Our target is an NmrA-like domain-containing protein from Hypocreomycetidae.

Here is the target sequence: MDDISFFIDMRNNVAALPGSGEVPVVFTHTFDVARFVAAALNLPVWERTSWIIGDRITWNDLAKQAQDVKGIPFHVTHDSIETLKAGVINELPSHPQFYDVYPKEHLQGFIAACGVMCEKGQANFTPERSLNELFPDIRPMTARDVLEKGWAAERE

And here is the starting nanobody, numbered sequentially along its chain: QVQLVESGGGLVQAGGSLRLACIASGRTDYIFLMAWFRQAPGKEREFVAAILGFGSRTYYGESVKGRFTISRDNAKNTVYLQMNRLKPEDTAVYFCAALATVRTDDDEPVLEDFWGQGTQVTVSS

All the structures, and every verdict on whether binding improves, worsens or holds, are computed rather than measured.

## Mutant 1: positions 52 and 111

We begin with two binder edits, Leu52 to Ala in CDR2 and Leu111 to Ala in CDR3, and the mutant is far inferior by the score. Leu111 lies against a largely hydrophobic patch on the target's helices: Val37, Phe110, Ala113, Cys114 and Met117. Leu52 only grazes the target. With both shortened, no reliable complex is predicted. Uncovering that patch is a likely cause, though we cannot separate the edits.

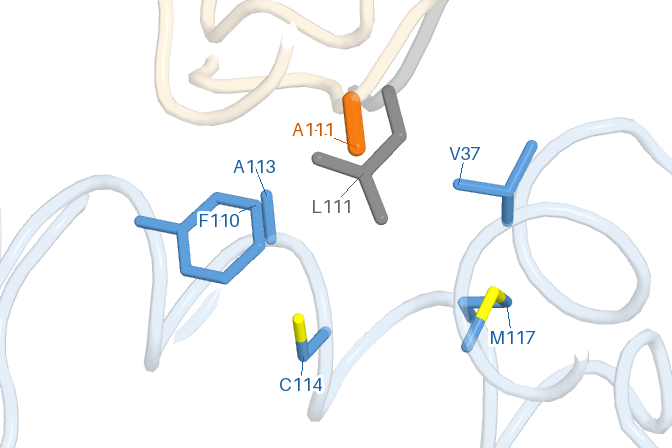
Binder Leu111 to Ala, with the old side chain gray, the new one orange, and target Val37, Phe110, Ala113, Cys114 and Met117 blue. The close-ups each come from a single predicted structure, whose polar contacts are dashed; the discussion ignores those that don't recur across predictions.

## Mutant 2: positions 30 and 101

Next, Tyr30 to Gly in CDR1 and Thr101 to Val in CDR3 give a mutant that scores as far inferior to the start. Glycine removes a ring resting on target His106, while valine replaces a hydroxyl with a methyl near target Gly109, Phe110 and Ala113. The mutant's placement is uncertain, so we cannot see which change matters.

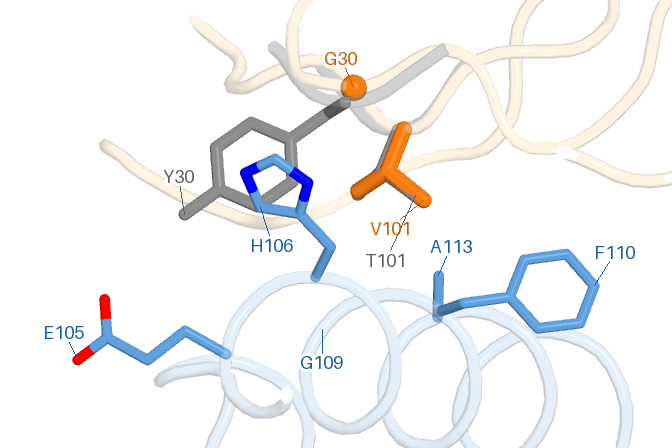
Tyr30 to Gly and Thr101 to Val, with target His106, Gly109, Phe110 and Ala113.

## Mutant 3: positions 52 and 59

Now take Leu52 to Asn and Tyr59 to Leu, both in CDR2. By the score, this pair is far inferior to the start. Tyr59 hydrogen-bonds to target Asp32 and nestles against Ala34, Arg35 and Trp46. Leucine cannot make that bond, and asparagine brings a polar group near the target's nonpolar Ala34 and Val101. Either could explain why no convincing complex emerges.

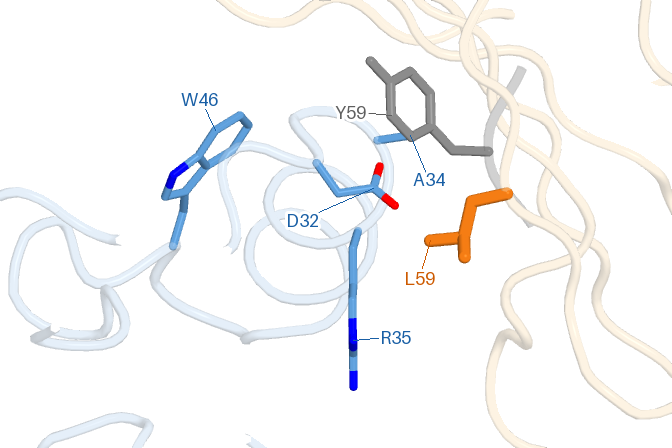
Tyr59 to Leu, among target Asp32, Ala34, Arg35 and Trp46.

## Mutant 4: positions 99 and 107

In CDR3, Leu99 to Ala with Asp107 to Trp is superior by the score and becomes the best design so far. Position 99 gives up its packing against target Leu43 and just brushes Leu41. Tryptophan, like the aspartate before it, hardly reaches target Lys85. Elsewhere, binder Pro109 gains target Ala112, while binder Leu111 loses target Cys114. The loop may settle differently, but these contacts do not clearly explain the gain.

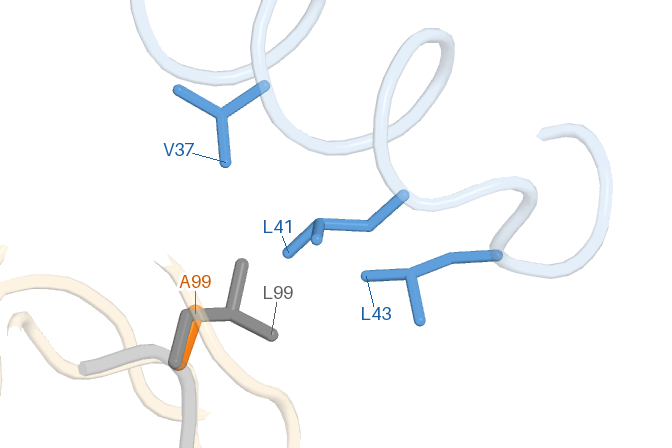
Leu99 to Ala, beside target Val37, Leu41 and Leu43.

## Mutant 5: positions 50 and 103

On that new background, Ala50 to Thr in CDR2 and Arg103 to Phe in CDR3 prove far inferior by the score. Ala50 sits against target Trp46, where a branched side chain may be crowded. Arg103 skims target Ala86 and Gly87, and phenylalanine removes its charge and hydrogen-bond donors. Without a trustworthy model of the complex, both explanations stay open.

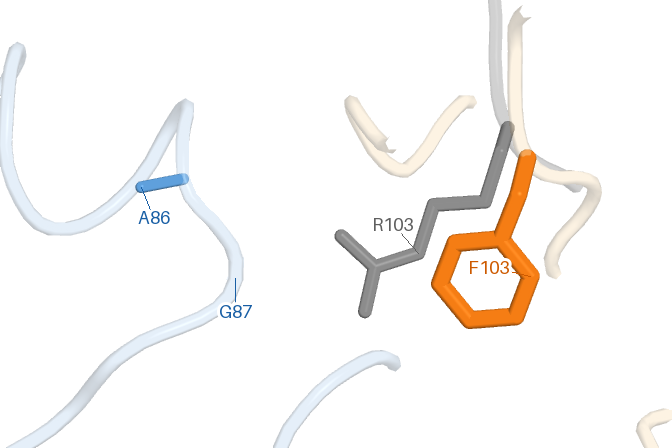
Arg103 to Phe, overlaid on the earlier design's pose near target Ala86 and Gly87.

## Mutant 6: positions 57 and 103

What about Arg57 to His in CDR2, with Arg103 to Lys? The score rates it far inferior to the best design so far. Arg57 forms salt bridges with target Asp3 and Asp32, which a shorter, mostly neutral histidine would struggle to keep. Lysine preserves the charge at 103, making position 57 the likelier culprit, though the mutant cannot be placed reliably.

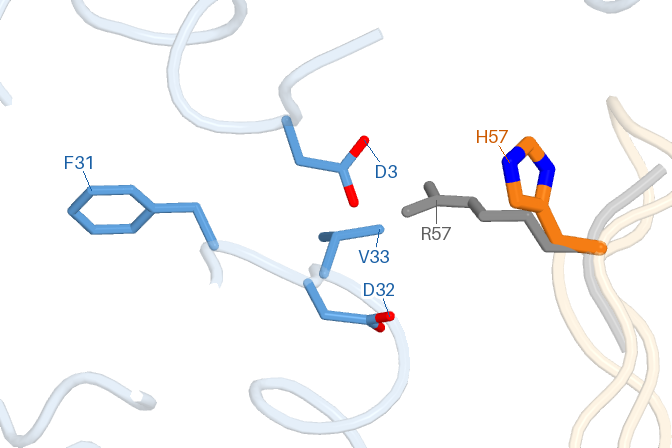
Arg57 to His, overlaid on the earlier design's pose with target Asp3, Phe31, Asp32 and Val33.

## Mutant 7: positions 30 and 107

Here Tyr30 to Gly comes with the reversal Trp107 to Asp. The result is superior by the score, and we carry both forward. Position 30 loses its packing against target His106 but keeps a backbone hydrogen bond to Tyr102, which needs no side chain. Position 107 stays peripheral, and binder Pro109 loses target Ala112 and Ala113. Those losses do not explain an improvement, although glycine's flexibility might suit CDR1.

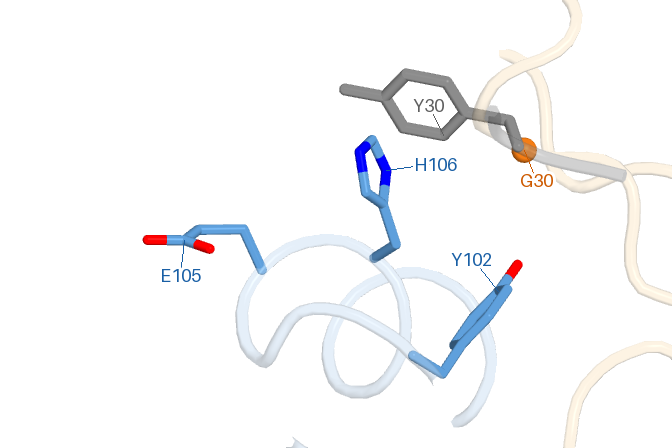
Tyr30 to Gly, beside target Tyr102, Glu105 and His106.

## Mutant 8: positions 53 and 57

Back in CDR2, Gly53 to Lys with Arg57 to Tyr is inferior by the score. Lysine gains packing against target Tyr102, but tyrosine trades the salt bridges to target Asp3 and Asp32 for a glancing contact with Met1. Binder Phe54, Tyr59 and Leu111 also lose some packing, while binder Trp115 picks up target Leu43. The new contacts apparently do not repay the losses.

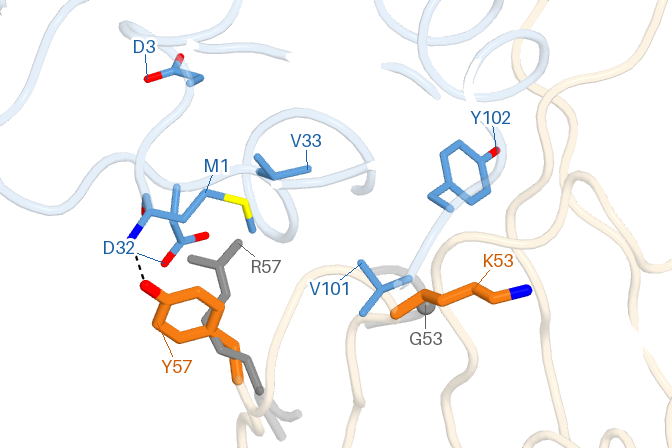
Gly53 to Lys and Arg57 to Tyr, with target Met1, Asp3, Asp32 and Tyr102.

## Mutant 9: positions 29 and 107

Pairing Asp29 to Leu in CDR1 with Asp107 to Tyr gives a far inferior score. Asp29 rests against target His106, whereas leucine scarcely meets it, and Tyr107 remains at the fringe. Binder Gly30 loses its hydrogen bond to target Tyr102, and binder Ala50 and Thr101 lose target Trp46 and Phe110, respectively. That suggests a disturbance spreading across the binding loops.

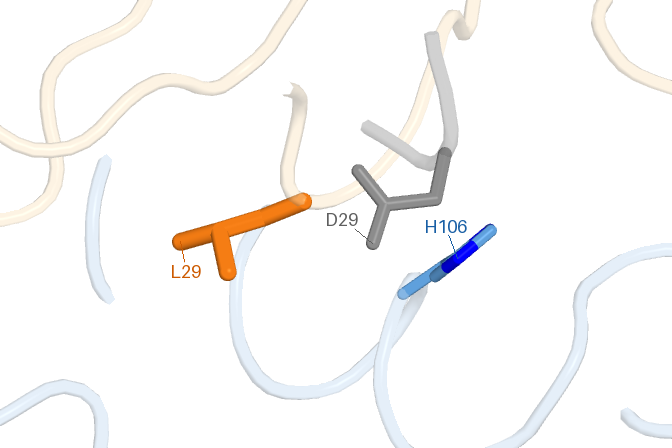
Asp29 to Leu near target His106, with the old binder overlaid on the new pose.

## Mutant 10: positions 31 and 101

With Ile31 to Tyr in CDR1 and Thr101 to Ser, the design is far inferior by the score. Thr101 leans on target Phe110, and serine lacks the methyl group that may support this contact. Ile31 only grazes target Tyr102, but a bulky ring could disrupt its own loop. There is no dependable predicted complex in which to check either idea.

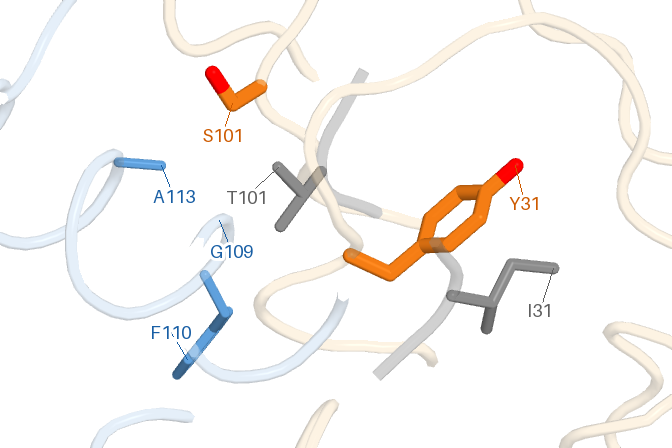
Ile31 to Tyr and Thr101 to Ser, with target Gly109, Phe110 and Ala113.

## Mutant 11: positions 101 and 111

Within CDR3, Thr101 to Val plus Leu111 to Asn scores as far inferior. Leu111 covers target Val37, Phe110, Ala113 and Met117, and the mutant finds no clear binding position. Asparagine is close to leucine in size, but burying its amide among nonpolar groups is usually costly. That is a plausible cause, though the valine may contribute.

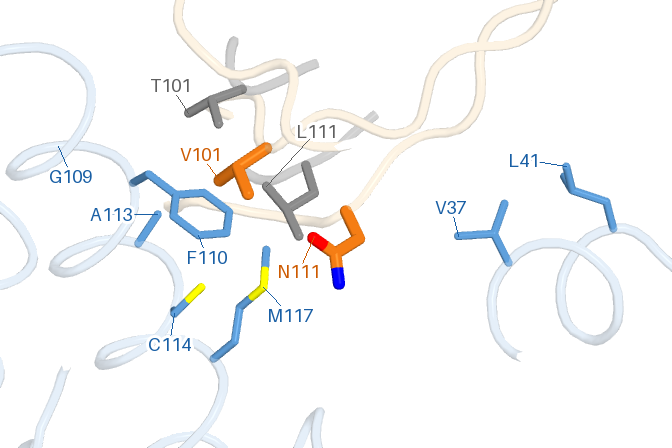
Thr101 to Val and Leu111 to Asn, with target Val37, Phe110, Ala113 and Met117.

## Mutant 12: positions 29 and 101

Now consider Asp29 to His and Thr101 to Ile, which together are far inferior by the score. The original residues touch target His106 and Phe110, respectively. Both replacements are larger, and histidine also removes a negative charge. Crowding is possible, but the predicted arrangement is too uncertain to tell us.

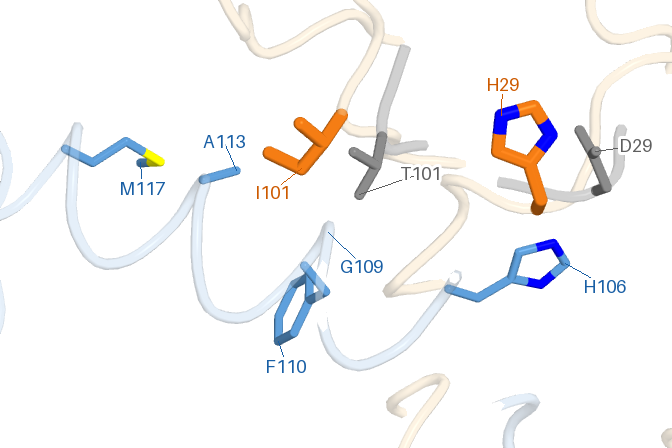
Asp29 to His and Thr101 to Ile, with target His106, Gly109, Phe110 and Ala113.

## Mutant 13: positions 101 and 107

Thr101 to Val with Asp107 to Gly is about level by the score, so the best design so far stays. Valine keeps target Phe110 and adds Gly109, while glycine remains marginal near target Lys85. Perhaps offsetting that gain, binder Glu108 loses its salt bridge to target Lys120, and binder Phe54 and Leu111 lose some packing. Notice that Gly30 and Val101, so unfavorable together in mutant 2, are tolerated on this background.

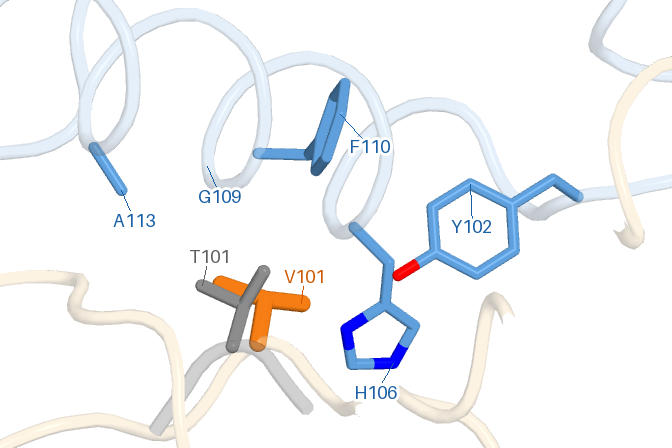
Thr101 to Val, among target Tyr102, His106, Gly109, Phe110 and Ala113.

## Mutant 14: positions 52 and 54

Leu52 to Val and Phe54 to Tyr, both in CDR2, leave the design far inferior by the score. Leu52 meets target Val33, and Phe54 sits among target Phe6, Val33, Tyr102 and Phe110. Valine may fall short, and tyrosine's hydroxyl may fit poorly in that hydrophobic cluster. Conservative as these edits look, no credible complex is predicted.

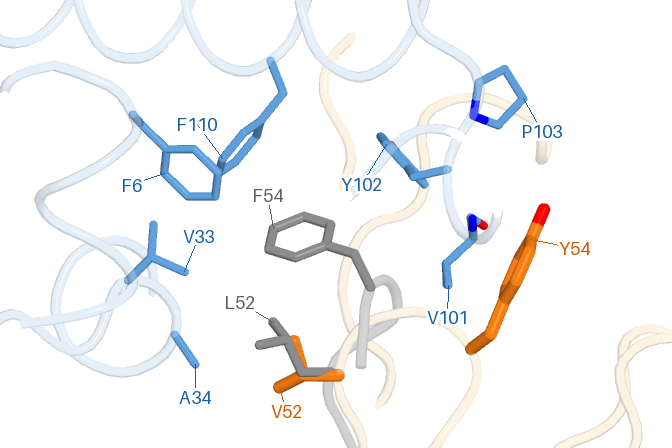
Leu52 to Val and Phe54 to Tyr, overlaid on the earlier design's pose with target Phe6, Val33, Tyr102 and Phe110.

## Mutant 15: positions 55 and 107

Combining Gly55 to Asp in CDR2 with Asp107 to Gly is superior by the score, and both edits stay. Neither new residue makes much contact: Asp55 brushes target Phe98, and Gly107 brushes target Lys85. The gains appear elsewhere. Binder Ile31 adds a backbone hydrogen bond to target Tyr102, and binder Pro109 regains target Ala112 and Ala113. The pair may therefore act through loop shape.

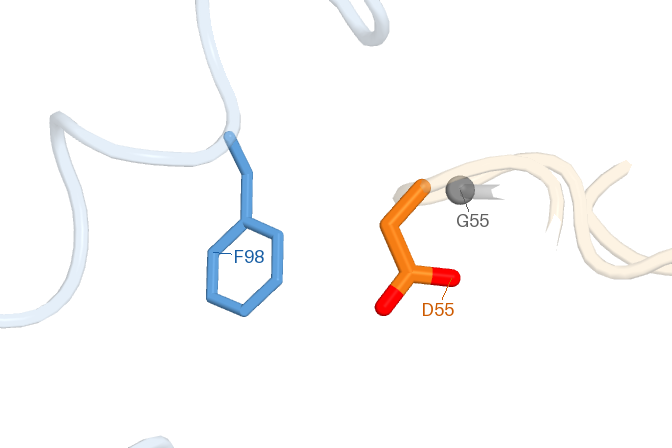
Gly55 to Asp, beside target Phe98.

## Mutant 16: positions 30 and 55

Gly30 to Tyr and Asp55 to Gly restore two starting residues, and by the score the mutant is inferior. Tyr30 recovers packing against target His106, but binder positions 30 and 31 lose their backbone hydrogen bonds to target Tyr102. Binder Phe54 exchanges target Leu107 for Val101, and binder Thr101 loses target Gly109. Since Gly107 is unchanged, this supports keeping Gly30 and Asp55, without telling us which matters more.

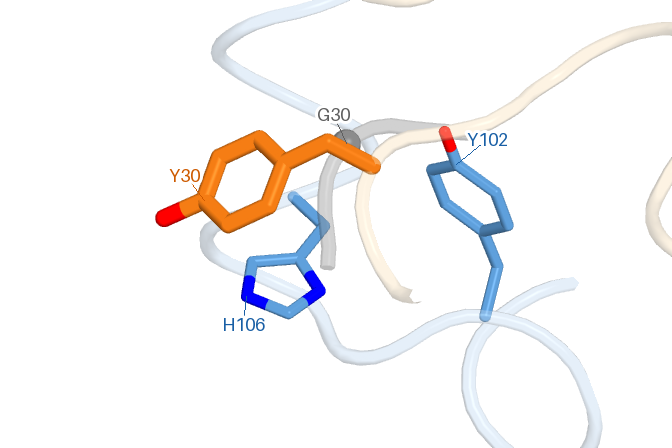
Gly30 to Tyr, beside target Tyr102 and His106.

## What this target wants

The best design overall is mutant 15, far superior to the start by the score and with a confidently predicted interface. It carries Tyr30 to Gly, Gly55 to Asp, Leu99 to Ala and Asp107 to Gly.

Here is its sequence: QVQLVESGGGLVQAGGSLRLACIASGRTDGIFLMAWFRQAPGKEREFVAAILGFDSRTYYGESVKGRFTISRDNAKNTVYLQMNRLKPEDTAVYFCAAAATVRTDDGEPVLEDFWGQGTQVTVSS

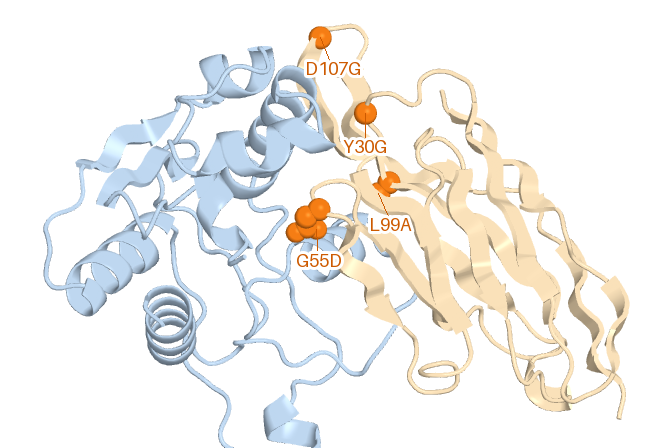
The whole final complex, with the target pale blue, the binder pale orange, and side chains that differ from the start as orange spheres.

So what do the predictions favor? First, they favor a hydrophobic center. Binder Phe32, Phe54 and Leu111 gather around target Phe110, with binder Leu52 against target Val33. Threonine suits binder position 101, where valine is tolerated in one combination. Binder Pro109 covers target Ala112 and Ala113, while framework Phe37, Arg45, Phe47 and Trp115 meet the target loop bearing Pro44 and Trp46.

Second, they favor matched polar partners around that center: binder Arg57 with target Asp3, binder Tyr59 with target Asp32, binder Glu108 with target Lys120, and binder Arg103 with the backbone of target Ala86. In CDR1, Asp29 rests against target His106, and the backbone at 30 and 31 bonds to target Tyr102.

Third, they favor small residues at binder positions 30, 99 and 107, together with aspartate at 55. These edits all arrive in pairs, so the evidence supports the combination.

For predicted binding, the things to avoid are shrinking Leu52 or Leu111, adding polarity there or at Phe54, and removing Arg57's charge or Tyr59's hydrogen-bonding ring. Extra bulk at binder positions 29, 31 and 50 also appears only in unfavorable pairs. The predictions favor keeping the main side-chain contacts and adjusting the loop residues around them.